# Editing a minibinder against a DUF3372 domain-containing protein

The target is a DUF3372 domain-containing protein from a Pseudomonadota bacterium, or possibly one domain of it.

Target sequence: MNQAFLDLIRIRKESPLFRLRTGDEINARVHFLETELGSAQPPGLLIMEVVDEAAGANLDPRFTRMLVALNVTNETMNFSHASFTGANLEKLYGKGAFAQEGGSGALNLPPRSITIWGQR

Starting binder: MLDFLVELIYALFGGSGSFDILASILYKRVKKAFEEAGNFEEAKQLEELMKKAEEEAEKREIKRKLN

Predicted complex (target, then binder):
């Protein structure tokens, strides 16, 4: 039952994208996608991306970004973003799902859940 | 759930033995997400846990400087 903690430590150890060291690097790589919806922003969702390409540097050759989705509500939530179109997301942790619907991509996030994907 | 979130923030985004800038940013966003969902008790508990974590990180930085 401590497997979730071990999985998260392994994910951190395997990817420099989770070990950013400066505010400048964080500003260049980390974005919170739910904030782009403005007044349509769903309450209780956090959708964080950590992009691999910044300042000419490639930190993790496996993935172009990490995507971390948090749903703190008691309801199943969906989240879509333009960057999900045609995206190849590999789930690294959690119970969330990702599906393409007619060339559009959407996350399905169970209540009170954390899901991590690496995008290839 | 709440203790797991604190561990997640530190496991993924905290530095070894030190408080990380990204961990602080993420904590503030998670606290806001709880508040937006109406989970104010969870938001308060998260704030208290992170304040303790920040205090411990500050103590370690001061101790390193003295050594």
């Amino acid at each position: 039952m401590n497997q979730a903690f071990l999985d998260l430590i392994r994910i951190r150890k395997e990817s420099p994208l989770f070990r950013l060291r400066t505010g400048d690097e964080i500003n260049a790589r980390v974005h919170f996608l739910e904030t782009e919806l403005g007044s349509a922003q769903p309450p209780g969702l956090l959708i964080m991306e950590v992009v691999d390409e910044a300042a000419g540097a490639n930190l993790d050759p496996r993935f172009t970004r990490m995507l971390v989705a948090l749903n703190v509500t008691n309801e199943t939530m969906n989240f879509s973003h333009a960057s999900f179109t045609g995206a190849n997301l590999e789930k690294l942790y959690g119970k969330g799902a990702f599906a393409q619907e007619g060339g559009s991509g959407a996350l399905n996030l169970p209540p009170r859940s954390i899901t991590i994907w690496g995008q290839r | 759930m709440l203790d797991f979130l604190v561990e997640l923030i530190y496991a993924l985004f905290g530095g070894s033995g030190s408080f990380d800038i990204l961990a602080s940013i993420l904590y503030k966003r998670v606290k806001k997400a709880f508040e937006e969902a109406g989970n104010f008790e969870e938001a308060k508990q998260l704030e208290e846990l992170m304040k303790k974590a920040e205090e411990e990180a500050e103590k370690r930085e001061i101790k390193r400087k003295l050594n």

All structures and outcomes here are computed predictions, and none has been tested by experiment.

Step 1. L12S, in the binder's first helix, leaves computed binding about level. The leucine lies against target L8 and F18 and makes a backbone hydrogen bond to target R12, whereas serine only grazes that region. Binder G14 also loses its bond to target R12. The contacts do not explain why these losses cost so little. The starting design remains the running best.

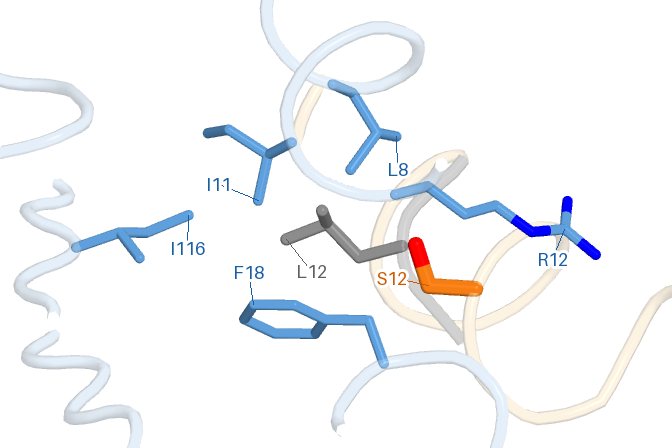
L12S beside target L8, R12 and F18, with the old side chain in gray, the new one in orange and target residues in blue. Throughout, dashed lines are the polar contacts of just the one model drawn; the text goes by what most predictions agree on, which may be fewer bonds.

Step 2. L22I, in the second helix, makes no appreciable predicted difference and is not kept. Leucine reaches target I26 and V30, while isoleucine, branching closer to the backbone, reaches only I26. Other contacts loosen too, but binder S18 settles against target L20, R21 and T22, which may compensate.

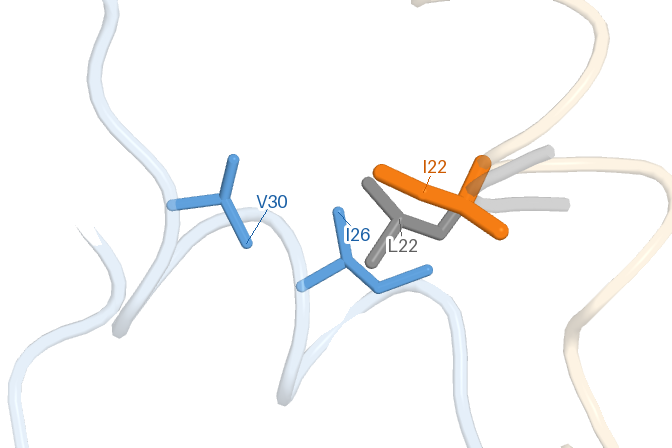
L22I with target I26 and V30.

Step 3. With L8Y in the first helix, the design scores alongside the running best. Tyrosine preserves the leucine's contacts with target L8 and I114 and adds target A4, while binder F4 slips off target I114. There seems to be room for a ring here but no reward for it, and leucine stays.

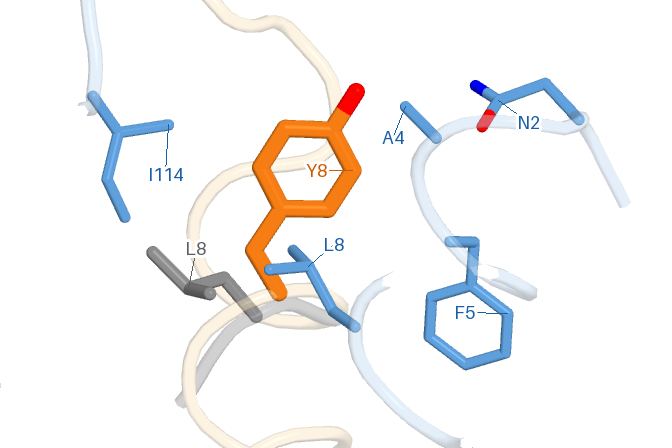
Binder L8Y among target A4, F5, L8 and I114.

Step 4. M1Q, at the binder's N-terminus, is predicted to improve binding. Methionine rests on target R112, whereas glutamine has no lasting partner. Binder D3 now forms a salt bridge with that arginine, and binder L5 closes onto target V72 and R112, though a few contacts elsewhere drop away. The methionine may have been obstructing better partners for the arginine. This design becomes the running best.

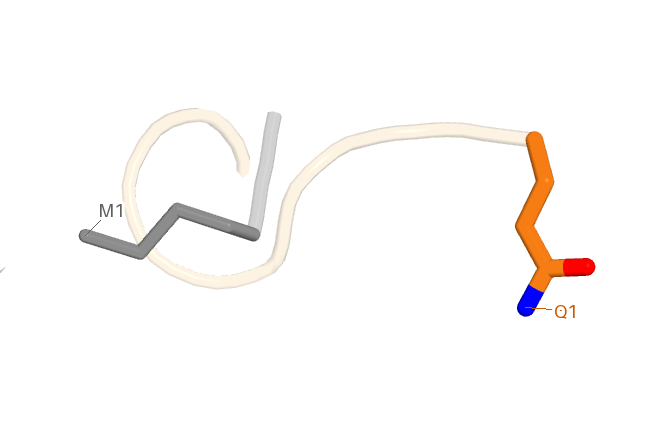
M1Q, with the old binder superposed on the new pose and no target residue near enough to draw.

Step 5. A33T, in the second helix, leaves the modelled interface about as good as before. Alanine touches target G44; threonine also reaches target L45 and V72, and binder R29 pairs with target E34. The extra contacts bring no clear predicted gain, so the edit is dropped.

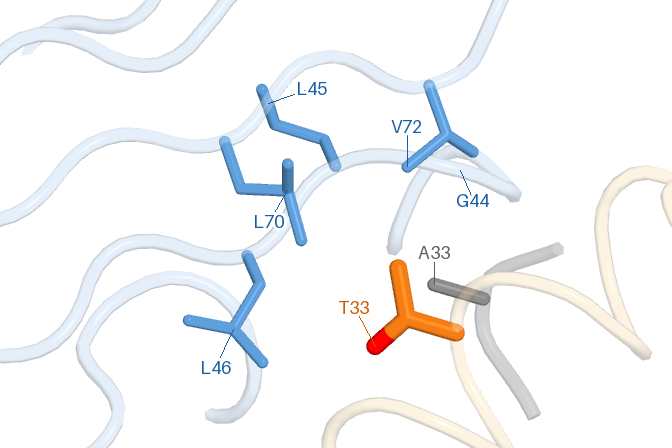
A33T near target G44, L45 and V72.

Step 6. L12R, N39E and E42Y together give a large predicted loss. Binder L12, which now lies on target F18 and I116, becomes an arginine that hardly meets the target. In a binder loop, N39E trades a hydrogen bond to the backbone of target V72 for a salt bridge to target R112. However, R112 loses its bridges to binder D3 and to position 42 in the third helix, where tyrosine simply leans on it. Either that rearrangement or a positive charge beside target R12 could be responsible. None of the edits is kept.

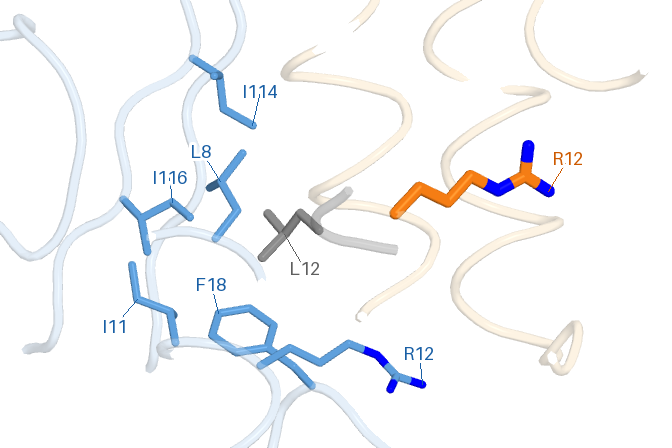
Binder L12R with target R12, F18 and I116.

Step 7. With L8A, S18D and D20T, computed binding goes up sharply. Alanine gives up most of the leucine's contact with target A4, L8 and I114. In the loop between the first two helices, binder S18 and D20 only skimmed the surface. Now D18 makes a salt bridge to target R21 and a backbone hydrogen bond to target R12, and T20 lies along target R19 and R21. Binder L22 also gains a backbone-to-backbone hydrogen bond with target L20. Moving the negative charge plausibly seats the loop on this arginine-rich patch, and alanine may let the helix settle, but their contributions cannot be separated. All three enter the running best.

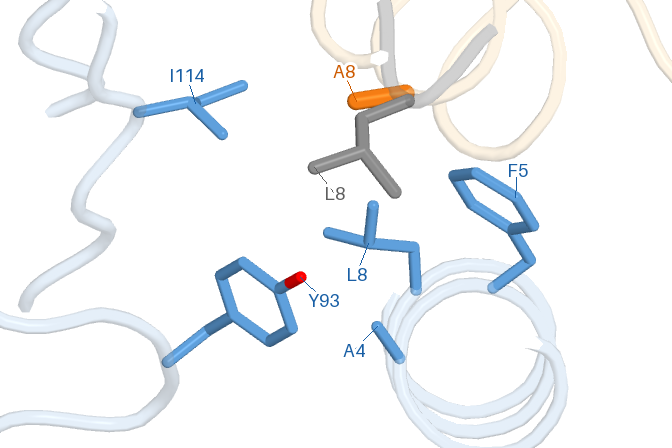
Binder L8A facing target A4, F5, L8 and I114.

Step 8. G15N, L22W and V30R are predicted to impair binding severely. The variant cannot be placed reliably, so only the old contacts offer clues. Binder G15, in the loop, hardly touches the target, but L22 nestles among target F18, L20, I26 and V30, and binder V30 meets target L70. Tryptophan may overfill the first hydrophobic site, and arginine would bring charge to the second. The running best stands.

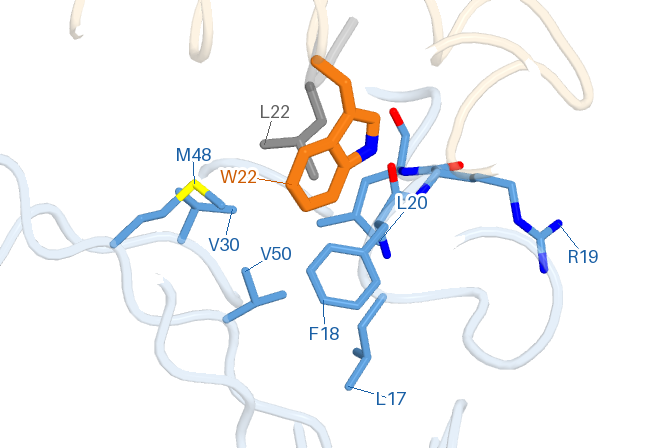
L22W near target F18, L20 and V30, with the variant superposed on the earlier design's pose.

Step 9. The design carrying F13Y, F34Y and E36F scores far below the running best and is set aside. Each position keeps its packing partners: target F18 and M48 for position 13 in the first helix, and target V72 and P43 for positions 34 and 36 in the second. Position 13 does lose its backbone hydrogen bond to target R12, and binder L5, L12 and T20 each shed a contact. A hydroxyl against a nonpolar surface may be costly, though no single edit can be blamed.

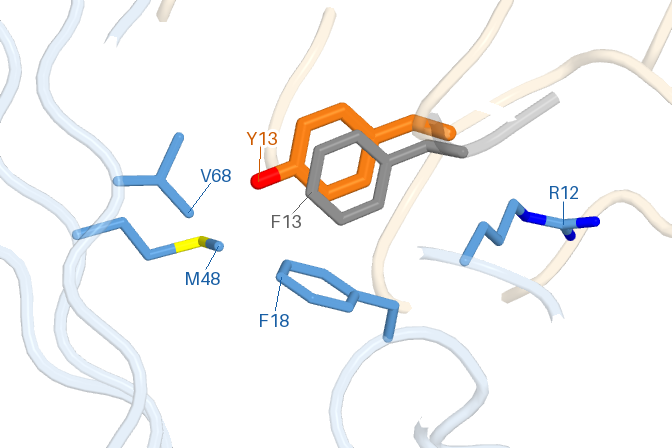
F13Y beside target R12, F18 and M48.

Step 10. Computed binding holds steady with I25V, A33N and E36A, all in the second helix. The shorter valine keeps target F32 but loses target I26. Asparagine stays on target G44 and adds a hydrogen bond to the backbone of target L45, while alanine meets target P43 as glutamate did. Small gains and losses may cancel, and the edits are not carried forward.

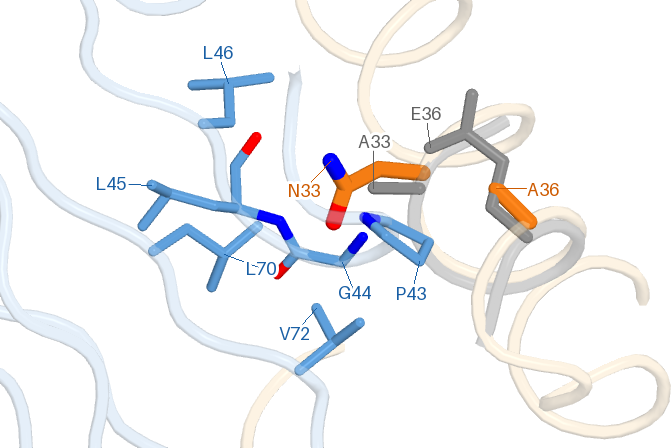
A33N and E36A along target P43, G44 and L45.

Step 11. E7D, L12R and A33D bring a steep predicted loss and are discarded. No trustworthy bound arrangement emerges. In the running best, E7 lies on target F5, L12 on target I11, R12, F18 and I116, and A33 on target G44. Arginine at binder position 12 again accompanies a loss, whereas serine was tolerated in the starting design. This suggests that bulk and charge there do more harm than a small side chain, although the aspartates could also contribute.

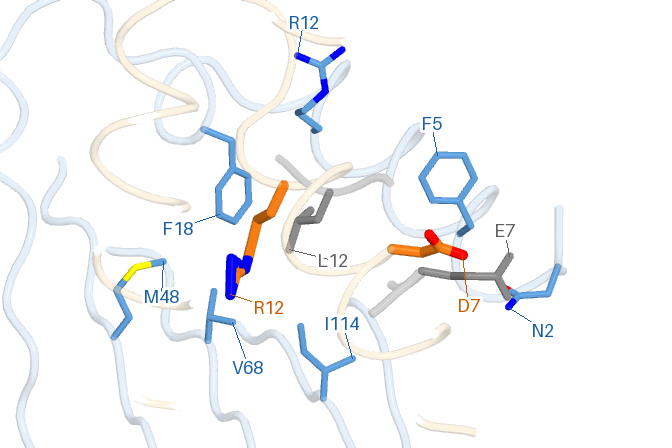
Binder L12R and E7D with target F5, R12 and F18.

Step 12. With F4L, L5Q and V30I, the modelled interface deteriorates greatly. Early in the first helix, F4 covers target A4 and F5, while its replacement finds no stable contact. Binder L5 fits among target L70, V72, R112, S113 and I114; glutamine loses I114 but hydrogen-bonds to the backbone of target N71 and S113. Position 30 still meets target L70. The new bonds perhaps fail to repay the cost of burying an amide and losing the ring, and the running best is unchanged.

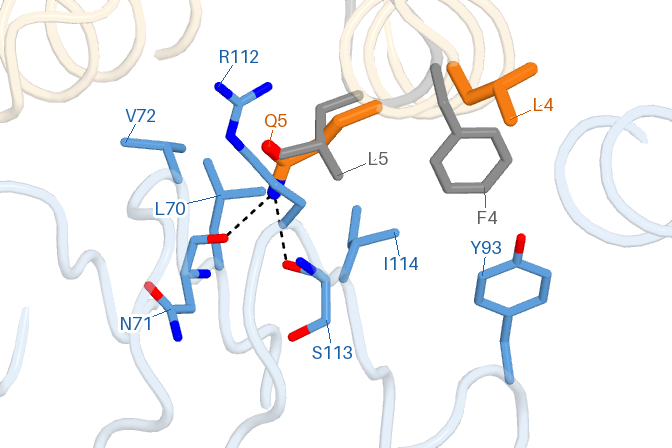
L5Q and F4L near target L70, N71, V72, S113 and I114.

Step 13. L22E, F34I and E36R send computed binding far down, and none is retained. Glutamate keeps only target I26 from the leucine's hydrophobic cluster and loses the backbone bond to target L20. Isoleucine still touches target V72, while arginine has only glancing contact with target Q41 and P43. A carboxylate in the nonpolar site at position 22 is a likely cause, though it is not tested alone.

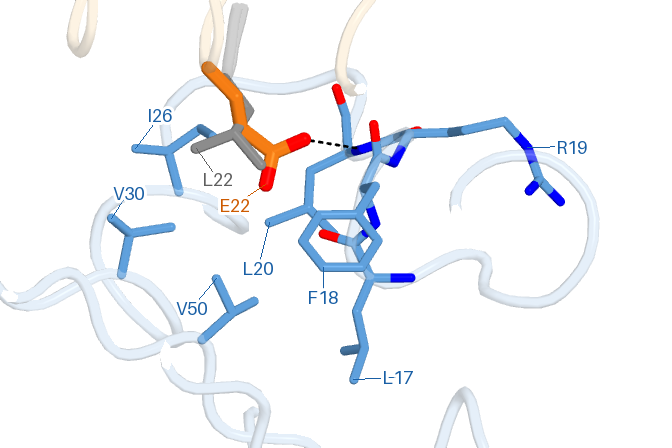
L22E among target F18, L20, I26 and V30.

Step 14. G15Y, in the loop after the first helix, is predicted to be roughly neutral. Glycine only brushes target R12, whereas tyrosine reaches target F5 and I9. Binder Y10 also takes over from binder E7 on target F5. The loop apparently accommodates a ring without benefiting, so glycine stays.

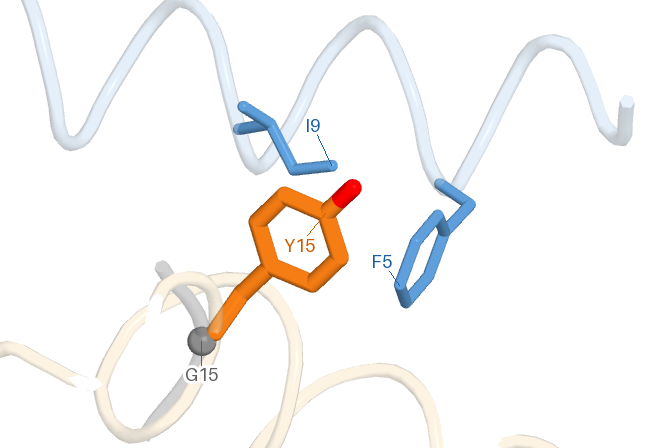
G15Y against target F5 and I9.

Step 15. E7Q, in the first helix, scores about the same as the running best and is not adopted. Both side chains lie on target F5, which suggests that this contact does not need the negative charge.

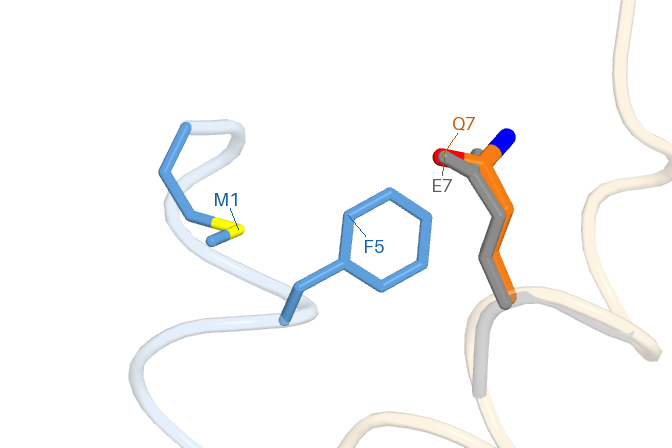
E7Q with target M1 and F5.

Step 16. L26D, R29L and F34W, all in the second helix, are predicted to impair binding heavily and are not kept. The variant's placement is too uncertain to read. Beforehand, L26 sits on target F32, L46 and M48, R29 on target F32, and F34 on target V72. Aspartate would be hard to bury on that hydrophobic sheet, but the other edits may share the blame.

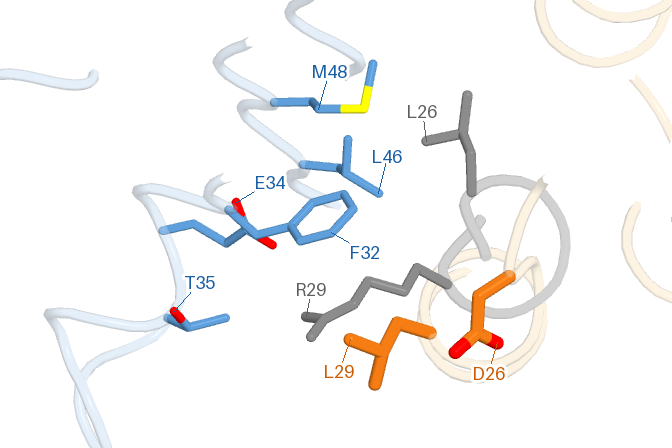
L26D and R29L near target F32, L46 and M48, with the variant superposed on the earlier design's pose.

The overall best is the design from step 7, carrying M1Q, L8A, S18D and D20T. It scores far above the start, and its interface is predicted with confidence.

Final binder: QLDFLVEAIYALFGGSGDFTILASILYKRVKKAFEEAGNFEEAKQLEELMKKAEEEAEKREIKRKLN

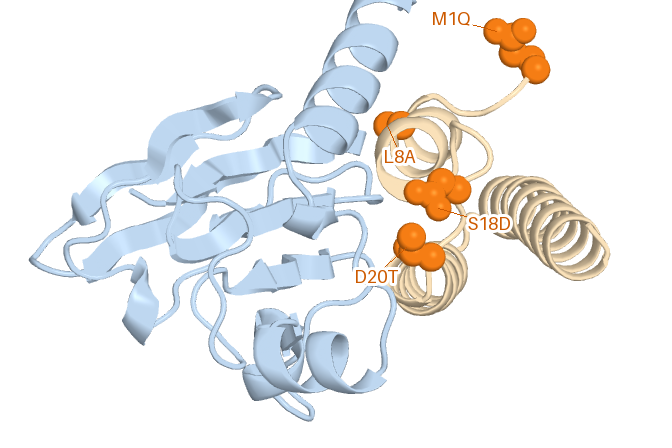
The whole final complex, with the target in pale blue, the binder in pale orange and the side chains that differ from the start as orange spheres.

The predictions favor a hydrophobic binder face with acidic residues at its edges. In the first helix, F4 covers target A4 and F5, L5 fits between target L70, V72 and I114, and L12 and F13 gather around target F18. In the second, an aliphatic residue at position 22 fills the site around target I26, L26 covers target F32, L46 and M48, and V30 and F34 meet target L70 and V72. At the edges, binder D3 and E42 pair with target R112, with glutamine preferred to methionine at position 1, while binder D18 and T20 engage the patch formed by target R12, R19 and R21.

Binder positions 7, 8, 15, 25, 33 and 36 tolerate some substitutions, but extra contacts alone do not ensure a predicted gain. The predictions argue against charge at binder positions 12, 22, 26 and 30, great bulk at 22, added polarity at 5 and 13, and replacing F4 or F34. Each of those cautions is an inference from edits made in combination.